# Swaps in a minibinder against a ketosteroid isomerase-like protein

The target is a ketosteroid isomerase-like protein from Caulobacteraceae.

Target sequence: MSVCSTLIGGSAVLAMAVGGPVSAIQSPDLDRHAVAATDIAFQAAVKRRDLATMDRILHEDFVLALGDGQTLTKAQLLAREHFVTYEQQDEDSGTQTVRVYGDTAIVTARLWLKGVGPNGTFDRRLWFSDTYIRTASGWRYAFAQASLPLPPAREEQD

Starting binder sequence: MSEEEIKELLDEFFDGDFSKEIGEAMAKSMGMTLEELVEFAQENPELVKHFLEIKEYYEEKKQ

Backbone model:
């Protein structure tokens, strides 16, 4: 939106009196911190099986692409949560990065997942890329790509 | 950091006019009311550092 389109007539100027008190707060830094905190809130909600919080954060058209190419919708992800118990569901310290591109933000981090699911125990790390979209109701988690599990660290003593 | 220390920091963070304004903007960006954000922060104390960083950044910019 150019400045020229906001200068059309005096009544348009009166209609443009919508810059609230919070306009003095710098949006890009707030956006980055808000998305970072929302990612942390989502990981905590997954760990605690807080479906209401997960539902609020997830975009209605959410898709998770797993490292093997399978996809899960929002409904499938929420249903799956009933069958998983997490011991660990946290991002490794220092690995979270948030990049803001206007109304889109991308979170990357290395996630440690440990627990028990329908197919047995799991203990793995993977990198993820999560896409957030700004909506009228806040930043919503719209897309995720998870890597395959990272190989275990090998120690070669020779 | 103790639970009492976290509660005092959150009370201080949301007590002033400027800090309340920041909290309301962050809550909106996260899709929450300010009250929900306070409850969320109490339940997720590891996030207090994010709130302090935002507060410190904007307080320095106001000077």
């Amino acid at each position: 939106m150019s400045v020229c389109s906001t200068l059309i007539g005096g009544s348009a100027v009166l209609a443009m009196a919508v810059g609230g008190p919070v306009s003095a707060i710098q949006s890009p830094d707030l956006d980055r911190h808000a998305v970072a905190a929302t990612d942390i809130a989502f990981q905590a909600a997954v760990k605690r099986r807080d479906l209401a919080t997960m539902d609020r954060i997830l975009h209605e058209d959410f898709v998770l692409a797993l490292g093997d190419g399978q996809t899960l919708t929002k409904a499938q992800l929420l249903a799956r949560e009933h069958f998983v118990t997490y011991e660990q569901q946290d991002e490794d310290s220092g690995t979270q990065t948030v990049r803001v591109y206007g109304d889109t933000a991308i979170v990357t981090a290395r996630l440690w997942l440990k627990g028990v699911g329908p197919n047995g125990t799991f203990d793995r790390r993977l990198w993820f890329s999560d896409t957030y979209i700004r909506t009228a109701s806040g930043w919503r988690y719209a897309f995720a790509q998870a890597s395959l599990p990272l190989p275990p660290a090998r120690e070669e003593q020779d | 950091m103790s639970e009492e220390e976290i509660k005092e920091l959150l009370d201080e963070f949301f007590d002033g006019d400027f800090s309340k304004e920041i909290g309301e903007a962050m809550a909106k960006s996260m899709g929450m009311t300010l009250e929900e954000l306070v409850e969320f922060a109490q339940e997720n104390p590891e996030l207090v550092k994010h709130f302090l960083e935002i507060k410190e950044y904007y307080e320095e910019k106001k000077q």

The structures and effects on binding described here are computed estimates, and none has been measured.

## Candidate 1: A25G

With A25G in the binder's second helix, affinity for the target will probably decrease. Neither the starting design nor this candidate has a reliable placement on the target, so contacts cannot explain the drop. Glycine's flexibility may make the helix less stable. The starting design remains the running best.

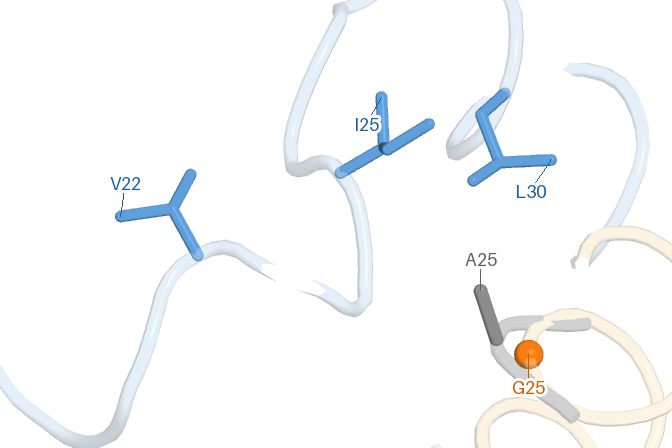
Binder swap A25G near target V22, I25 and L30, with the old side chain in gray, the new one in orange and target residues in blue. Throughout, dashed lines are the polar contacts of just the one model drawn; the text goes by what most predictions agree on, which may be fewer bonds.

## Candidate 2: S29F and M30N

What S29F and M30N together do to predicted binding is weaken it. These neighbors in the second helix trade a small polar side chain for an aromatic ring, and a hydrophobic one for an amide. The binder's position stays uncertain, and neither swap can be singled out. Both are dropped.

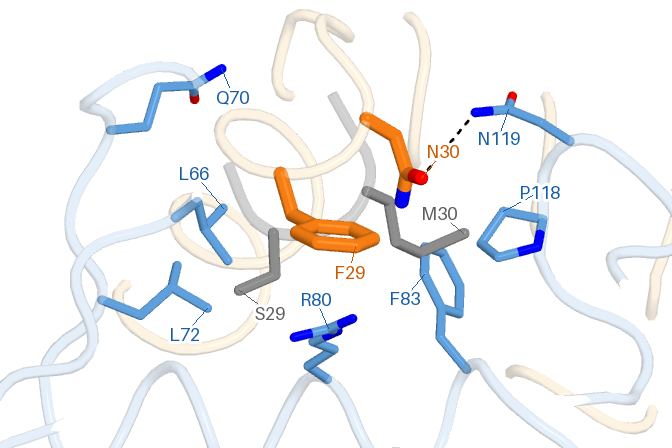
S29F and M30N near target L66, Q70, L72, R80 and F83, with the old binder laid onto the new pose.

## Candidate 3: E46F and I54E

With E46F and I54E, modeled binding weakens. The pair removes a negative charge at one point on the binder's fourth helix and adds one at another. There is still no dependable complex from which to read a cause, and the starting design stays.

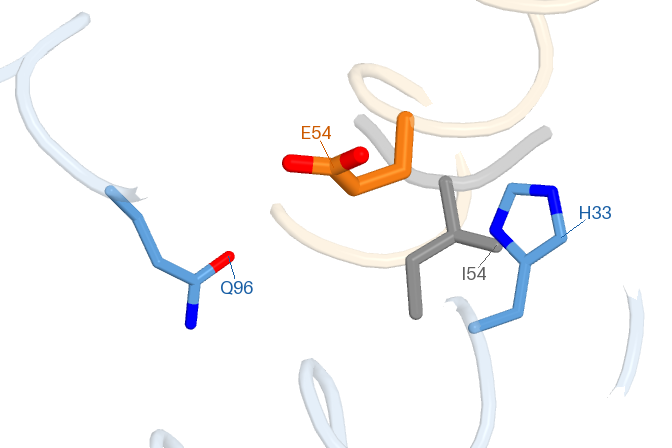
I54E near target H33 and Q96, with the old binder laid onto the new pose.

## Candidate 4: G31T and N44D

The model suggests that G31T and N44D, versus the running best, leave binding about the same. Both lie in binder loops, where they add a branched side chain and a negative charge. The way the binder docks remains unresolved, and neither is carried forward.

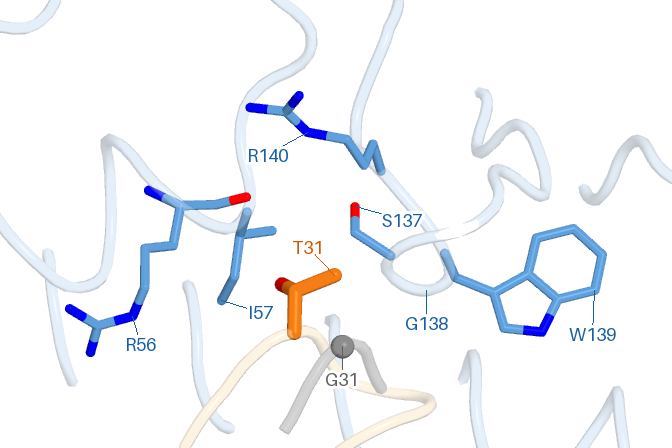
G31T near target R56, I57 and S137 through R140.

## Candidate 5: M26I

The M26I mutant shows greatly enhanced predicted binding. Where the methionine version has no trustworthy placement, the binder now settles onto the target, with I26 of its second helix resting against target A34 and A37.

These small alanines offer a nonpolar patch on a target helix. Isoleucine is branched and less flexible than methionine, so it plausibly fits that patch in a more definite way. This candidate becomes the running best.

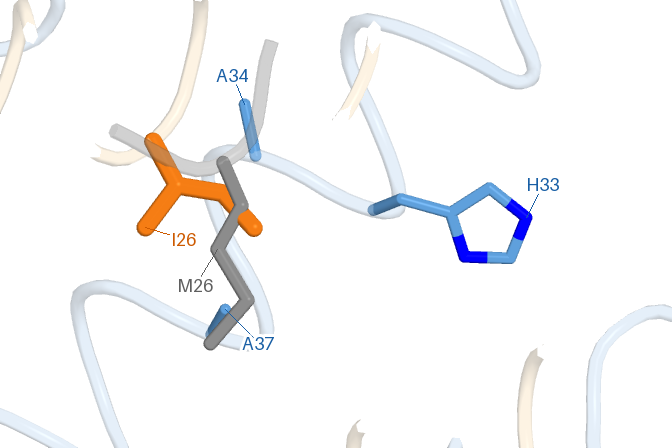
M26I beside target H33, A34 and A37, with the old binder laid onto the new pose.

## Candidate 6: F40L

With F40L, affinity will probably fall. F40, in the binder's third helix, spans target A41 and T53, while the smaller leucine reaches only A41.

The binder also shifts. Its S29 gains a backbone hydrogen bond with target W139, and its M30 meets target A37 and T38. Meanwhile, binder E21 and I22 leave target L30, and I22 also leaves target H33. The broad ring may help hold the binder at an angle that preserves those contacts. F40 stays.

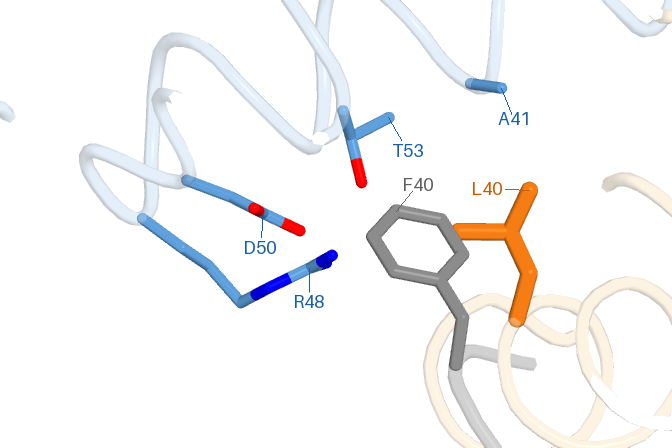
F40L among target A41, R48, D50 and T53.

## Candidate 7: S29A

What S29A does to expected binding is weaken it sharply. Binder S29, in the second helix, hydrogen-bonds to the backbone of target W139. Alanine still touches W139 and keeps a backbone hydrogen bond to target R140, but it has no hydroxyl to make the serine's bond. Binder K28 also loses its hydrogen bond to the backbone of target A136.

The likely cost is that a side chain remains beside the target backbone while the polar links around it thin out. The swap is discarded.

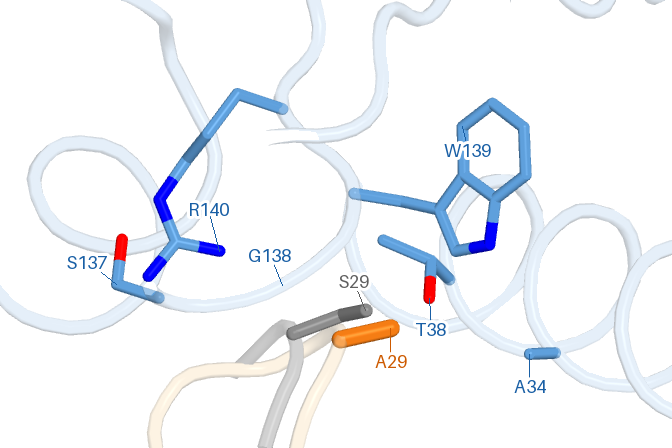
S29A beside target A34, T38 and S137 through R140.

## Candidate 8: I26Q

With I26Q, predicted binding weakens greatly. Binder I26 lies against target A34 and A37, whereas the glutamine version can no longer be placed reliably. Alanine side chains offer no hydrogen-bond partner for an amide, which probably makes this patch a poor home for it. I26 is retained.

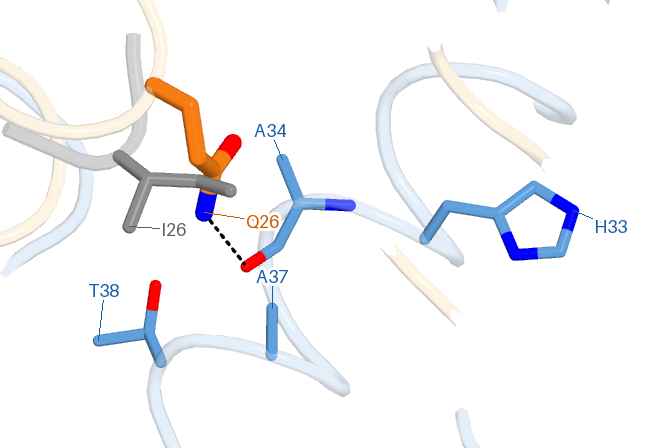
I26Q near target H33, A34, A37 and T38.

## Candidate 9: M32L

The model suggests that M32L, versus the running best, loosens binding considerably. M32 sits in a binder loop and only grazes target T53 and R56, yet with leucine the docking becomes uncertain. Such light contacts do not explain so large a loss. The branched side chain might disturb the loop or the binder's own packing. M32 stays.

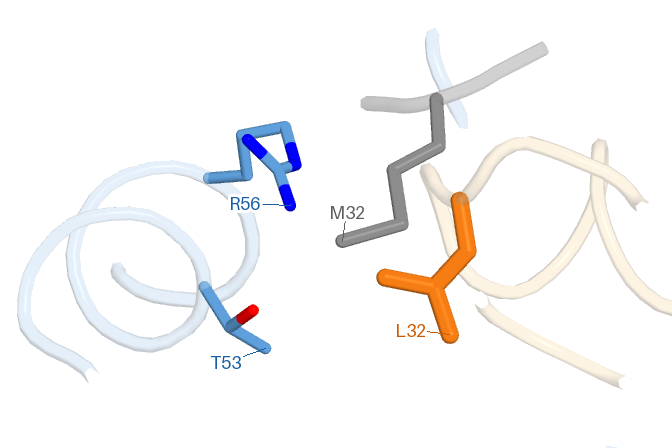
M32L near target T53 and R56.

## Candidate 10: L47E and K49F

The L47E and K49F double mutant shows greatly diminished predicted binding. In the binder's fourth helix, L47 nestles against target A37 and I40, while K49 has no lasting contact with the target. After the swaps, no well-defined complex remains.

A carboxylate facing two nonpolar side chains is a plausible cause, although the contribution of K49F cannot be separated out. Neither swap is kept.

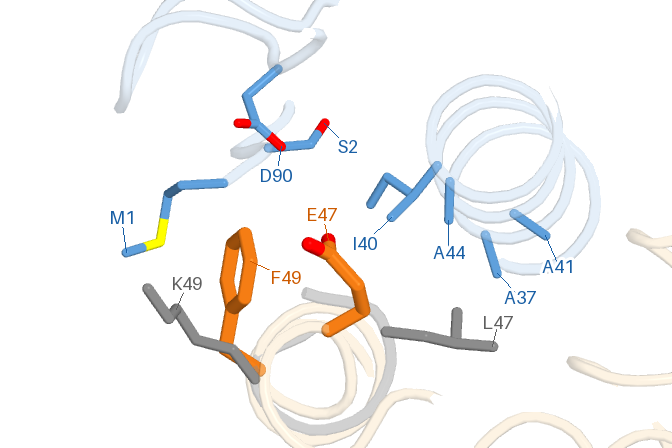
L47E and K49F near target A37, I40, A41, A44 and D90, with the variant laid onto the earlier design's pose.

## Candidate 11: H50Y

With H50Y, affinity will probably increase. Binder H50, also in the fourth helix, touches target A37 and I40. Tyrosine keeps both contacts, extends to target A36 and forms a hydrogen bond with target H33. Elsewhere, binder I22 gains contact with target I25, and binder Y58 loses a hydrogen bond to target D29.

Tyrosine seems suited to this mixed surface, since its larger ring can cover the nonpolar side chains while its hydroxyl can reach a polar partner. The running best now carries M26I and H50Y.

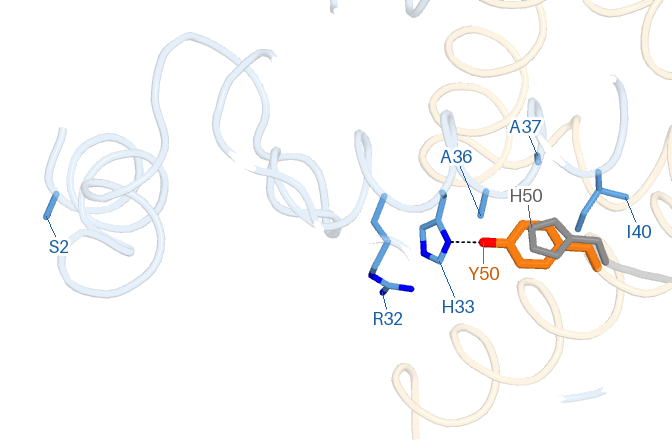
H50Y beside target R32, H33, A36, A37 and I40.

## Candidate 12: I26Q

What I26Q does to modeled binding, now in the presence of Y50, is weaken it greatly. The binder again gives up the isoleucine's contacts with target A34 and A37 and has no credible placement. The tyrosine's added contacts apparently cannot make up for a polar side chain on this patch. The running best is unchanged.

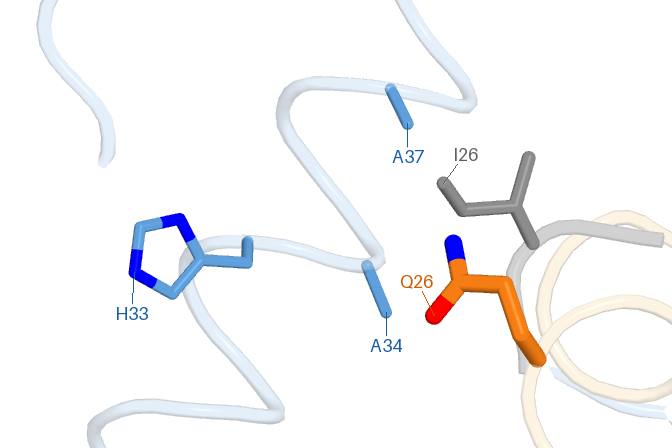
I26Q near target H33, A34 and A37.

## Candidate 13: E21Q

With E21Q, predicted binding holds about steady. Glutamate and glutamine at this position in the binder's second helix both lean on target L30, though binder I22 loses its contact with target I25. The contact with leucine probably uses the carbon stem that the two side chains share, leaving little role for the charge. E21 stays.

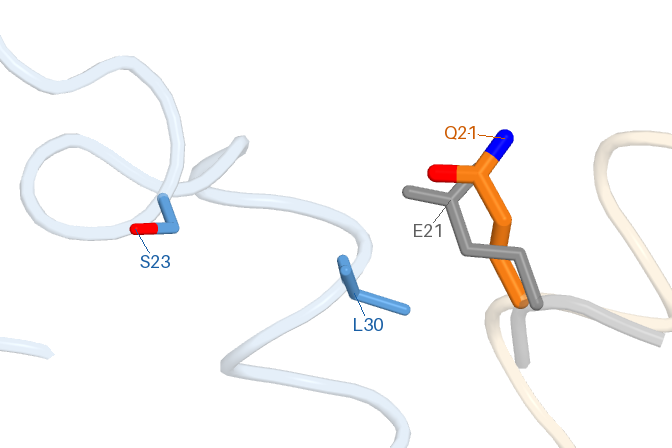
E21Q near target S23 and L30.

## Candidate 14: S19G and S29G

The modeled complex suggests that S19G and S29G, versus the running best, tighten binding. Both are in the binder's second helix, and position 19 has no persistent target contact before or after. Binder S29 touches target T38 and W139 and hydrogen-bonds to the W139 backbone and, through its own backbone, to target R140. G29 replaces all this with a backbone-to-backbone hydrogen bond to W139.

Binder I26 gains contact with target H33, binder M30 meets target A37, and binder E46 forms a salt bridge with target R48. Binder I22 leaves target L30, and binder K28 leaves target S137 and G138.

Having no side chain may let G29 approach the target backbone closely. That would fit the loss with alanine, which has neither glycine's small size nor serine's hydroxyl. Still, S19G may share the credit. Both swaps join the running best.

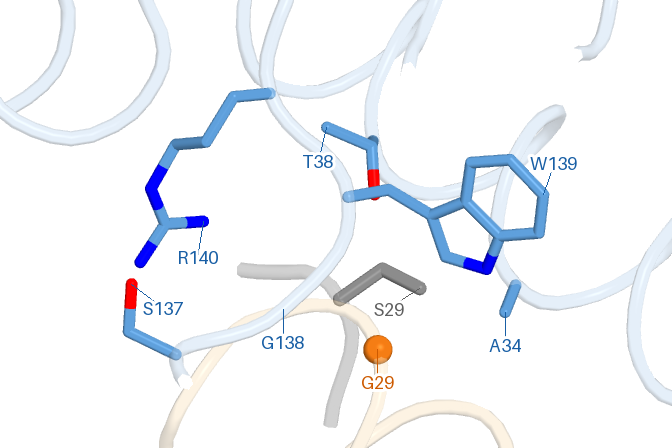
S29G beside target A34, T38 and S137 through R140.

## Candidate 15: E46K and I54V

The E46K and I54V double mutant shows diminished predicted binding. In the binder's fourth helix, E46 pairs with target R48 but also lies close to the like-charged target D90. Lysine switches partners, touching D90 and forming a salt bridge with it. Binder position 54 contacts target H33 as either isoleucine or valine.

The R48 pairing may be the more valuable one, or the shorter valine may cover H33 less well. The contacts do not settle which, and both swaps are dropped.

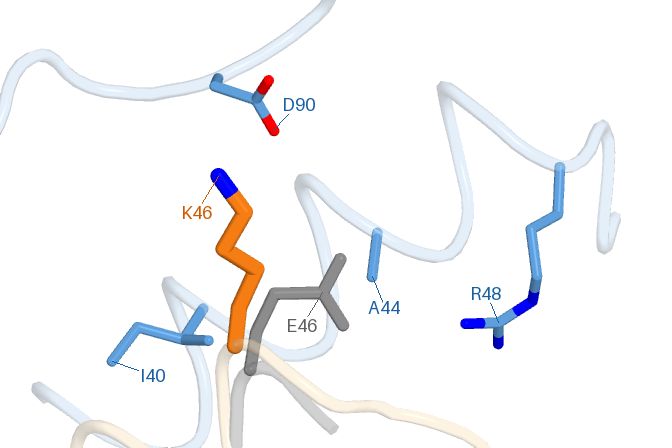
E46K among target I40, A44, R48 and D90.

## Candidate 16: E21K

With E21K, affinity will probably stay about where it is. Binder E21 rests on target L30, while lysine only brushes it. Taken with E21Q, this suggests that the position is largely indifferent to charge and that its contact matters little. The swap is not adopted.

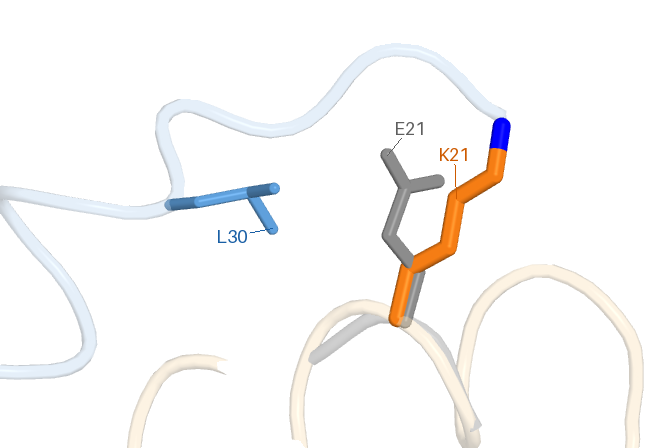
E21K near target L30, with the old binder laid onto the new pose.

## Candidate 17: A25P

What A25P does to expected binding is weaken it. Proline keeps the alanine's contact with target L30, but the binder shifts. Its F18 loses target I25, its E21 loses target L30 and its I26 loses target A37, while its E43 gains a salt bridge with target R48.

Proline lacks the backbone NH that a helix relies on and may distort the binder's second helix. Glycine also fares worse here, so alanine's preference for helices could account for both results. A25 stays.

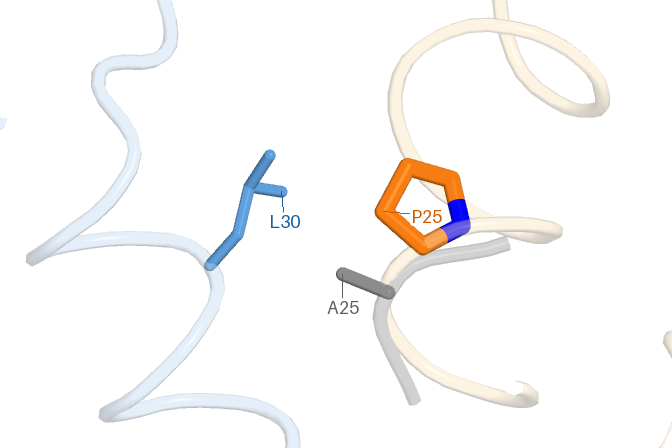
A25P beside target L30.

## Candidate 18: K20R

With K20R, modeled binding is essentially unchanged. Neither side chain makes a sustained target contact from this spot in the binder's second helix, and the positive charge is conserved. K20 is retained.

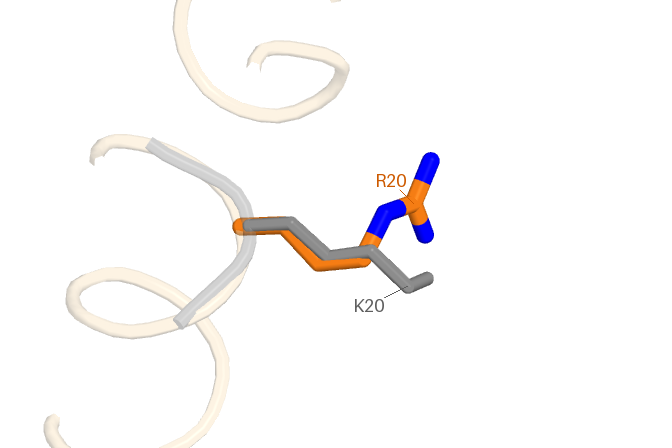
K20R, with no target residue close enough to be drawn.

## The best design and what the target favors

The best design overall is candidate 14, which carries S19G, M26I, S29G and H50Y. It is predicted to bind far better than the starting design, and its interface is modeled with confidence.

Final binder sequence: MSEEEIKELLDEFFDGDFGKEIGEAIAKGMGMTLEELVEFAQENPELVKYFLEIKEYYEEKKQ

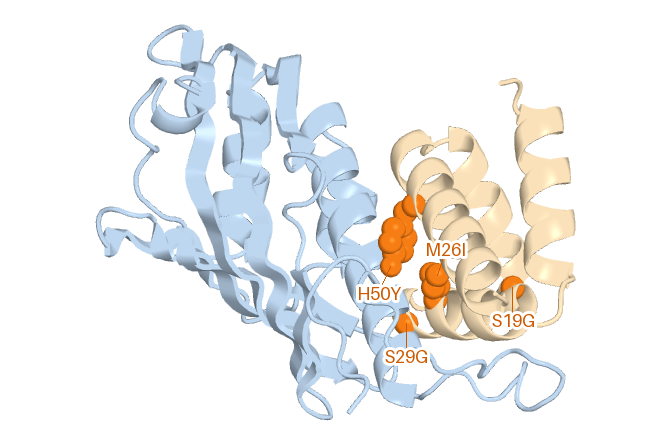
The whole final complex, with the target in pale blue, the binder in pale orange and the side chains that differ from the start as orange spheres.

The predictions favor hydrophobic coverage of the target helix running through H33, A36, A37, I40 and A41. Binder position 26 has the clearest preference, with isoleucine well ahead of methionine and glutamine. Binder M30 and L47 also converge on target A37. Large rings are favored alongside them: binder F40 spans target A41 and T53, and binder Y50 covers target A36, A37 and I40 while hydrogen-bonding to H33.

Toward one edge, binder F18, I22 and Y58 gather on target I25, binder I54 and Y58 meet target H33, and binder Y57 touches target I8, though none of these is tested alone. At target W139, the models favor a hydrogen bond to the backbone, made by serine at binder position 29 or by glycine when paired with S19G. Binder E46 supplies a salt bridge to target R48, whose separate worth is uncertain.

The predictions disfavor glutamine at binder position 26, alanine at 29, leucine at 32 or 40, and glycine or proline at 25. Charge at 47 is also suspect, though it is tested only in a pair. Binder positions 20 and 21 tolerate the swaps tried, with no predicted gain.